# Mutating a minibinder against a Cof family hydrolase

The target is a Cof family hydrolase from Fusobacterium animalis.

Target sequence, possibly a single domain: MKYKLVVCDMDGTLLTSSHKISEYTANIIKQIENNGVKFIIATGRPYLDARYYRDSLKLKSFLITSNGARAHNEENKPIVIENIQKDLVKKLLSYNVGTDIHRNIYLDDKWIIEYEIEGLVEFHKESGYRFNIDNLNKYENEEAAKVFFLGKDKDIENLEKT

Starting binder sequence: SIRLLRVRQVRLDGQPHLLLDSRLETAGERYSVLAIRAASPDWELVRARRVEVGDSVIWILEFRNPRGEVRFEPIVAN

Structure prediction before any mutation:
Amino acid sequence: MKYKLVVCDMDGTLLTSSHKISEYTANIIKQIENNGVKFIIATGRPYLDARYYRDSLKLKSFLITSNGARAHNEENKPIVIENIQKDLVKKLLSYNVGTDIHRNIYLDDKWIIEYEIEGLVEFHKESGYRFNIDNLNKYENEEAAKVFFLGKDKDIENLEKT
Amino acid sequence: SIRLLRVRQVRLDGQPHLLLDSRLETAGERYSVLAIRAASPDWELVRARRVEVGDSVIWILEFRNPRGEVRFEPIVAN
């Protein structure tokens, strides 16, 4: 059987150095889909961020988002939903690791951070989807697609032990 | 630029989760990222394989359930 499925990383393959998908790349993807090959876009980004780029190119690819915690088909119907339960979310957000570790939470369609980090402003602009600055305690009783912590190697290593 | 370095399965509160260890380099700074997502019940991570295709890296996760069935999941760092 010839290849009938192509999986492609959004940020490492589809986006240019300016973090945009070229029309040339979009046309190639459309040709692949027209030849009966299913094209799947995989990303760690939240669903709405990934959908934005796919729709701007008028593609109907499957989306695997939030590092696999979500998947949506060509009709934007969710086919995979994996949630961290709210009791665990509360525990994860209860670890107070000081100001050297930045806590982040992905809800269904929201990315929540506690405060803006200057080095990450450029990264957020590249995603094309705005984060929400809010008090994470408001979300501690909600299920989450992903929780992540960003910091220096030593601080993250110490966090993991707890 | 963000690069996924390691995928592990752990149990948190008795439920399987995936730990994703990544490195983020931006604006001349280097950060470690520890991400946590839920994993499907009854499916155990057997292998996580890093696959390079040209300039792209995709991780293929292999899961097995108690009935011996196998499932593959592609994931990426970003």

Every structure and outcome here is a computed prediction, with no experimental measurement of binding behind it.

## L19R

Problem: The starting binder is the first parent sequence. What happens when L19, on its strand 2, becomes arginine?

Solution: L19R is predicted to stabilize the complex. Leucine has no consistent partner, whereas arginine rests against target E160 and forms a salt bridge with it. That charge pairing probably outweighs the contacts lost between binder L34 and target E160, and binder I36 and target L92. L19R joins the parent sequence.

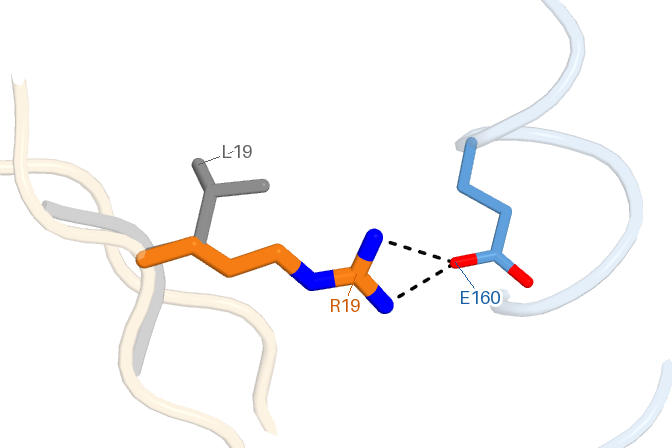
L19R beside target E160, with the old side chain gray, the new one orange and the target residue blue. Each close-up shows one of several predicted models, with close polar atoms joined by dashes; the text follows the consensus of the predictions, so the two can differ.

## N78Q

Problem: Does a longer amide side chain matter at the binder's C-terminus?

Solution: N78Q leaves the modelled interaction about the same. Asparagine hydrogen-bonds to target K146, while glutamine only grazes target D11, G44, N67, K146 and F148. The bond seems to contribute little in this setting. The parent sequence keeps N78.

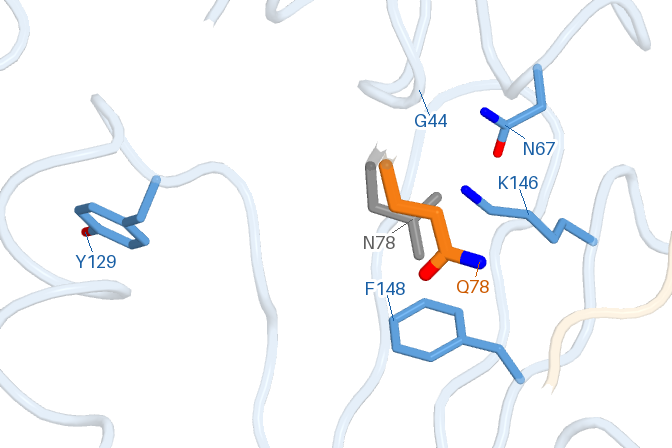
N78Q with target G44, N67, K146 and F148.

## I75V

Problem: What follows from trimming binder I75, on strand 6, to valine?

Solution: Predicted stability is essentially unchanged. Isoleucine skims target N67 and G68, and valine sits more firmly against N67. Either branched hydrophobic side chain appears adequate, and I75 stays.

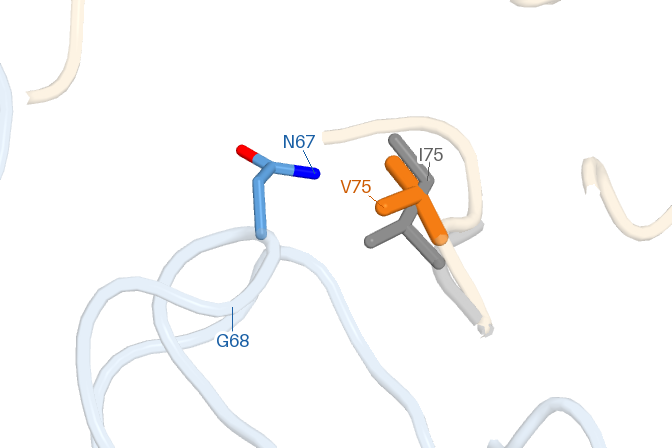
I75V near target N67 and G68.

## Q15R, Y31F, P74R and V76S

Problem: This candidate puts arginines on strands 2 and 6, removes a hydroxyl on strand 3 and places serine in the C-terminal loop. How does it fare?

Solution: The modelled interaction gets much stronger. Unlike Q15, which has no regular partner, R15 forms a salt bridge with target D87 and leans on L88. S76 keeps valine's contacts with target A42 and T43, gives up packing against D9, and hydrogen-bonds to the G44 backbone as well as to N67. A small hydroxyl plausibly suits these polar loops.

F31 covers target L150 and G151 as tyrosine does, and R74 retains proline's contact with target V7 but not I64. No mutation can be credited alone, and all four enter the parent sequence.

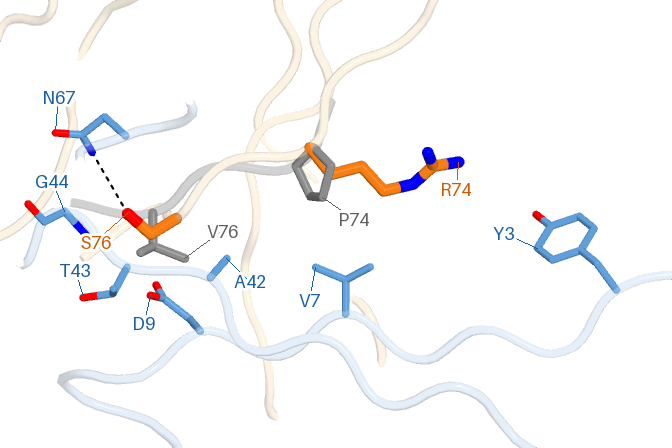
V76S and P74R with target V7, D9, A42, T43, G44 and N67.

## L12R, R19A, E29Q and R30I

Problem: What if the binder gains a charge on strand 1 and gives up charges on strands 2 and 3?

Solution: This combination is predicted to destabilize the complex severely. Binder positions 19, 29 and 30 lose their salt bridges to target E160, K152 and D153, respectively. L12 nestles against target L88 and L92, but arginine merely brushes L88 and Y95. The binder also shifts on the target. Lost charge pairing and poorer hydrophobic packing may both contribute, and the parent sequence stands.

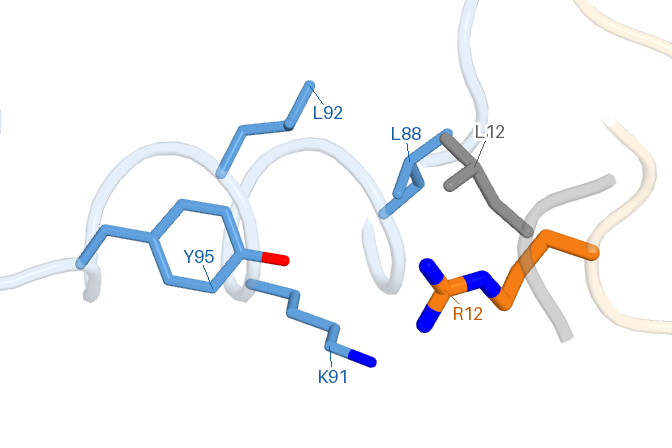
L12R with target L88, K91, L92 and Y95.

## R30W

Problem: How does tryptophan compare with arginine at binder position 30, on strand 3?

Solution: R30W is expected to hurt. The backbone hydrogen bond to target K152 survives, since it needs no particular side chain, but the salt bridge to D153 disappears. The positive charge is probably what matters, and R30 is retained.

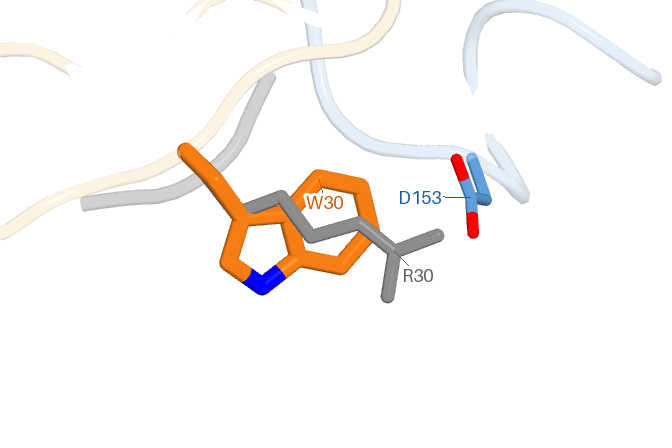
R30W beside target D153.

## R15H, R19K, A35Y and I75R

Problem: This candidate replaces arginines on strand 2 and enlarges side chains on strands 3 and 6. What is the effect?

Solution: The modelled interaction gets far weaker. In the parent sequence, R15 and R19 pair with target D87 and E160, A35 fits against target K146 and F148, and I75 meets target N67. The candidate cannot be placed reliably, so its contacts are unknown. Tyrosine might crowd the space that alanine occupies, but that is conjecture. None of these mutations is kept.

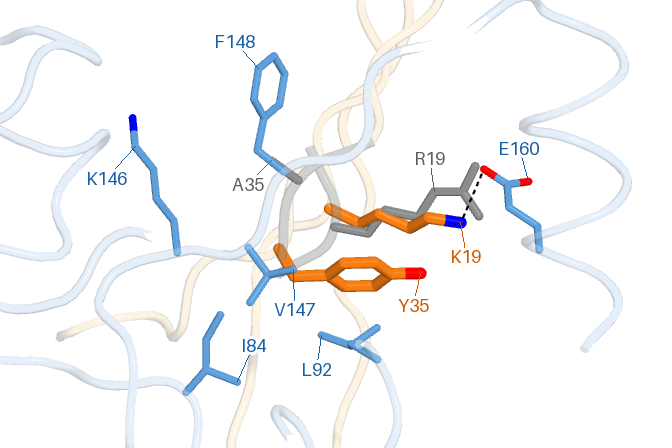
A35Y and R19K with target K146, V147, F148 and E160.

## R19Q, S32Y, S40Y and N78V

Problem: What comes of neutralizing position 19 on strand 2, turning a strand 3 serine and a loop serine into tyrosines, and ending the binder with valine?

Solution: Together they are expected to hurt greatly. No trustworthy arrangement of the complex emerges, so only the original contacts can be described. R19 pairs with target E160, S32 hydrogen-bonds to target G151 and D153, S40 to target E82, and N78 to target D9 and D11. Bulky replacements for the serines could obstruct a close approach, though the cause is unresolved. The candidate is dropped.

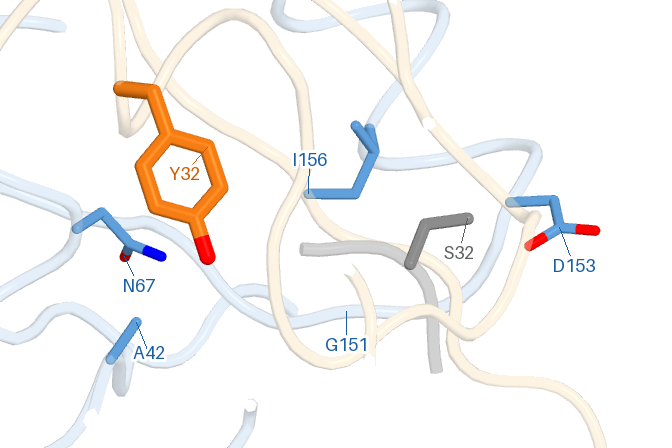
S32Y laid onto the parent sequence's pose, with target G151, D153 and I156.

## D13L, E29R, F31Y and S76T

Problem: Leucine and threonine enter binder loops, while strand 3 reverses a charge and regains its tyrosine. Which way does the balance tip?

Solution: The set is predicted to destabilize the complex. L13 lies against target D87, L88 and K91, removing a likely repulsion from D87 but also the salt bridge to K91. R29 loses glutamate's pairing with target K152 and hardly reaches E118. T76 hydrogen-bonds to target D9 and the A42 backbone instead of G44 and N67, while Y31 adds contact with target I117. The new packing may not repay the lost salt bridges. The parent sequence is unchanged.

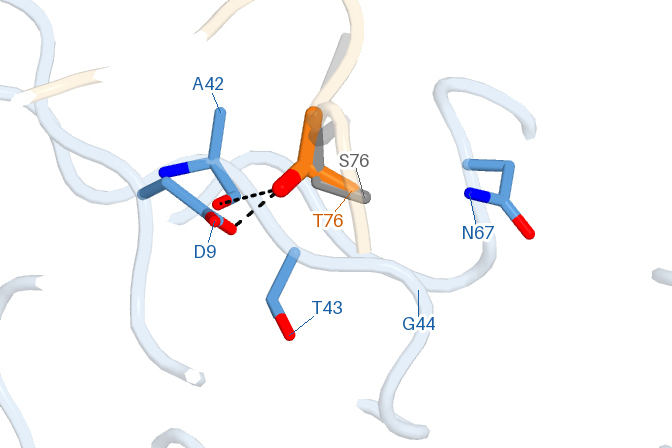
S76T among target D9, A42, T43, G44 and N67.

## N78Y

Problem: What does an aromatic ring do at the binder's C-terminus?

Solution: With N78Y, the modelled interaction becomes much weaker. In the current parent sequence, N78 lies against target D9 and D11 and hydrogen-bonds to both. Tyrosine instead bonds to target Y106, H124 and, through its backbone, K146, while resting on F123 and H124. The salt bridge from binder E29 to target K152 also goes.

The new contacts apparently cannot replace the old anchorage, so N78 remains. The neutral result for N78Q comes from an earlier parent sequence, in which N78 is not anchored this way.

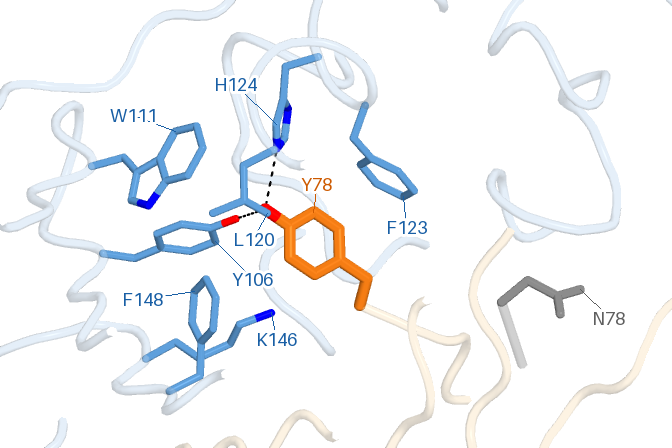
N78Y with target Y106, F123, H124, K146 and F148, the old binder laid onto the new pose.

## L12F, F31W, S56Q and S76R

Problem: Side chains grow on strands 1, 3 and 5 and in the C-terminal loop. How does the complex respond?

Solution: A large destabilization is predicted. R76 leaves serine's site at target A42, T43, G44 and N67 for D9 and D11, and Q56 moves from target C8 and D9 to G12. F12 keeps target L88 but loses L92, while W31 adds target I117. Binder D13 also loses its salt bridge to target K91. The serine sites may suit short side chains, but no mutation is isolated here, and none is adopted.

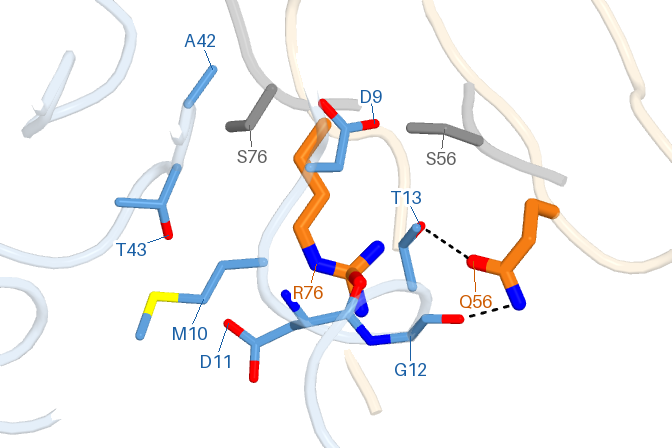
S76R and S56Q with target D9, D11, G12, A42 and T43.

## I2M, D13E, R37K and V57I

Problem: What is the sum of conservative mutations on strands 1, 3 and 5 and at loop position 13?

Solution: They are expected to hurt. K37 stays against target G68 and A69 and gains a salt bridge to E82, but lacks arginine's hydrogen bonds to the N67 and G68 backbone. E13 preserves the pairing with target K91, and binder positions 2 and 57 go from marginal contact to none that persists. Binder I58 also parts from target V7. Losing the bonds made by R37 is one plausible cause. The parent sequence carries on.

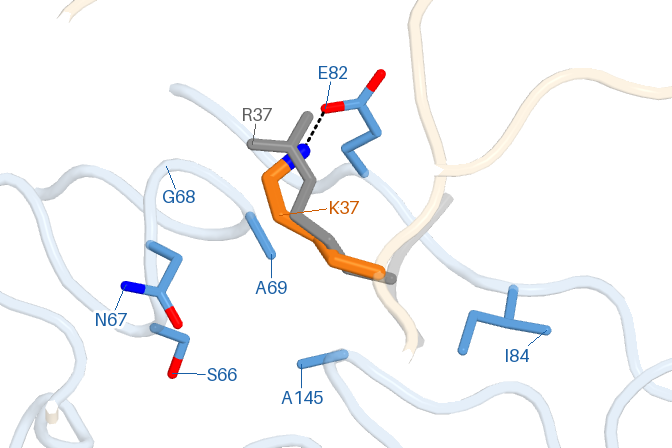
R37K with target N67, G68, A69 and E82.

## R15E

Problem: What happens when the charge at binder position 15, on strand 2, is reversed?

Solution: The modelled interaction gets weaker. Arginine pairs with target D87 and lies along L88, whereas glutamate, which D87 would tend to repel, finds no lasting partner. Binder L12 also loses target L92. This single mutation suggests that R15 is useful in its own right, and arginine stays.

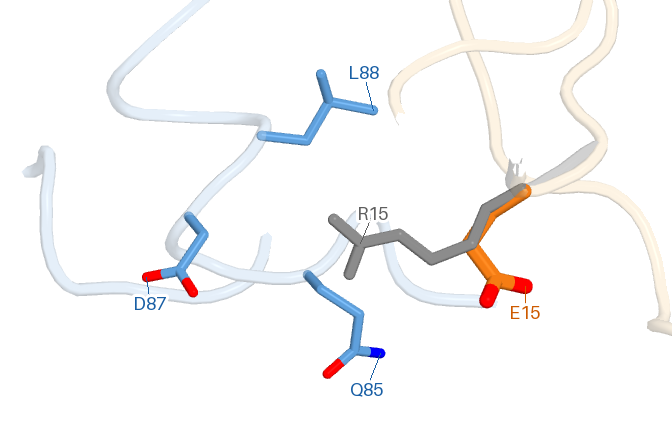
R15E near target Q85, D87 and L88.

## R15S, T26I, A39I and E73N

Problem: This candidate removes charges on strands 2 and 6 and adds isoleucines on strand 2 and in a loop. How does it compare with the parent sequence?

Solution: It is predicted to destabilize the complex greatly. S15 gives up arginine's contacts with target D87 and L88, and I26 settles on target I117 instead of G119. Binder positions 39 and 73 have little contact before or after. Losing R15 probably contributes, but the contacts do not clearly explain the size of the drop. The candidate is set aside.

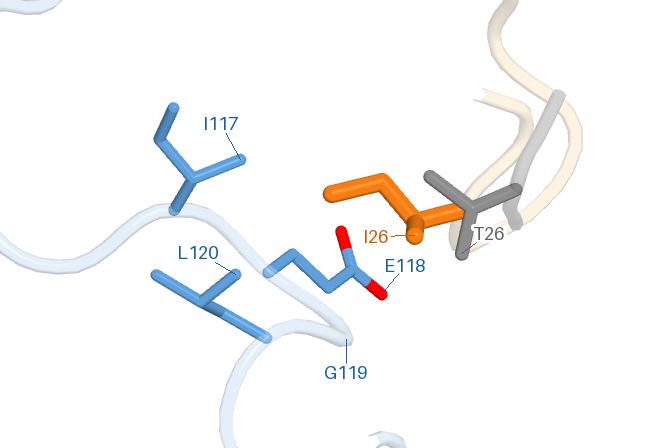
T26I with target I117, E118, G119 and L120.

## L12Y, L24I, A38R and I75M

Problem: What results from tyrosine on strand 1 and arginine on strand 3, alongside hydrophobic swaps on strands 2 and 6?

Solution: These mutations are expected to hurt badly. A38 tucks against target E82, N83 and I84, whereas arginine holds only N83, hydrogen-bonding to its backbone. Y12 keeps target L88 but not L92, and binder D13 loses its salt bridge to target K91. Contacts at binder positions 24 and 75 are unchanged, which makes the bulk at 12 and 38 the likelier cause. Nothing is carried forward.

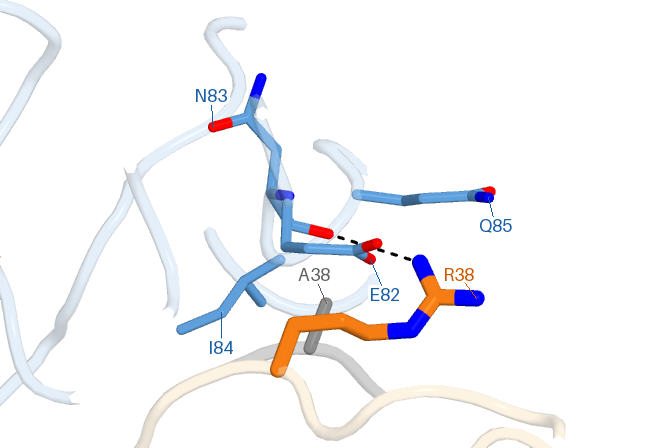
A38R with target E82, N83, I84 and Q85.

## V33F

Problem: How does a larger hydrophobic side chain perform at binder position 33, on strand 3?

Solution: V33F weakens the modelled interaction. Both residues sit against target F148 and L150, so the ring finds no new partner. Binder A35 loses contact with target F148, although binder I2 and I58 gain target F123 and D9, respectively. The ring may disturb the neighbouring fit, but the contacts leave this uncertain. V33 is kept.

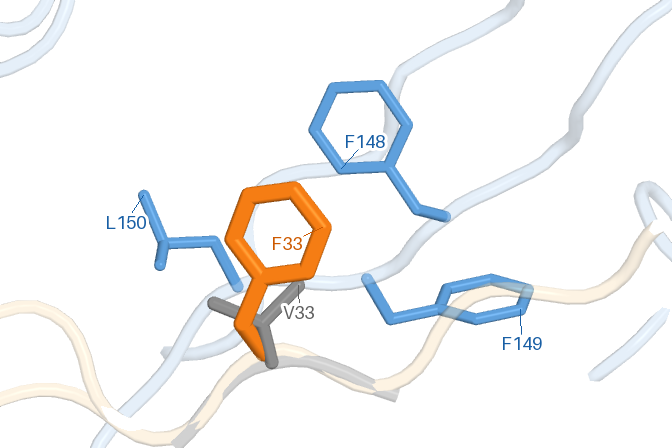
V33F with target F148, F149 and L150.

## R37H

Problem: What changes when histidine replaces binder R37, on strand 3?

Solution: R37H is predicted to destabilize the complex sharply. Arginine hydrogen-bonds to the backbone of target N67 and G68 and rests on G68 and A69. Histidine bonds to the target's S66 backbone instead, and touches N67 and K146. Since lysine also misses the original bonds, this site probably favors arginine's combination of reach and a broad hydrogen-donating tip. R37 remains.

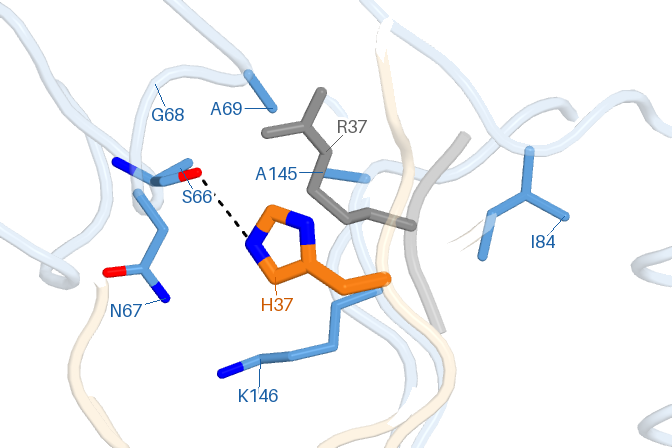
R37H with target S66, N67, G68, A69 and K146.

## What the target wants from a binder

The best design carries Q15R, L19R, Y31F, P74R and V76S. Its modelled interaction is much stronger than the starting binder's, and its interface is predicted with confidence.

Final binder sequence: SIRLLRVRQVRLDGRPHLRLDSRLETAGERFSVLAIRAASPDWELVRARRVEVGDSVIWILEFRNPRGEVRFERISAN

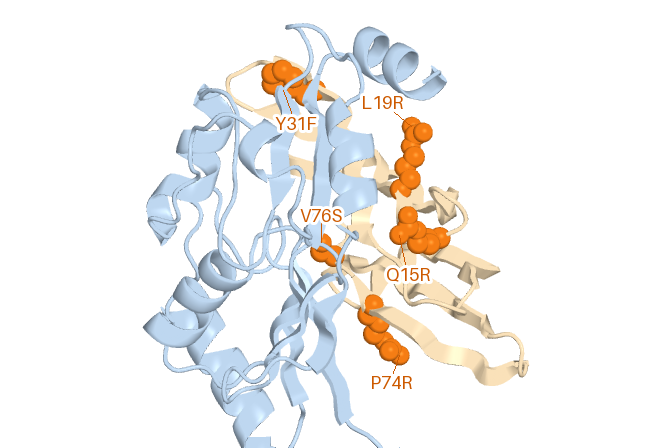
The whole final complex, with the target pale blue, the binder pale orange and side chains that differ from the start as orange spheres.

The predictions favor a binder whose strand 3 pairs with a target strand, through backbone hydrogen bonds from S32, L34 and I36 to target G151, F149 and V147. Along this binder strand, single mutations support valine over phenylalanine at 33 and, strongly, arginine over histidine at 37. Small residues at 32, 35 and 38 also appear preferable, though that evidence comes from combined mutations.

Around this core, the predictions favor complementary charges: binder R15, R19 and R30 facing target D87, E160 and D153, each supported by a single mutation. With less certainty, they favor acidic residues at binder 13 and 29 for target K91 and K152, and leucine at 12 for target L88 and L92. Short polar side chains seem to suit the target's polar loops, with binder S56 near target D9, S76 at target G44 and N67, and N78 at target D9 and D11.

The changes to avoid, according to these predictions, are removing those charge pairs and adding bulk where a compact residue already fits, even when the larger side chain finds new contacts.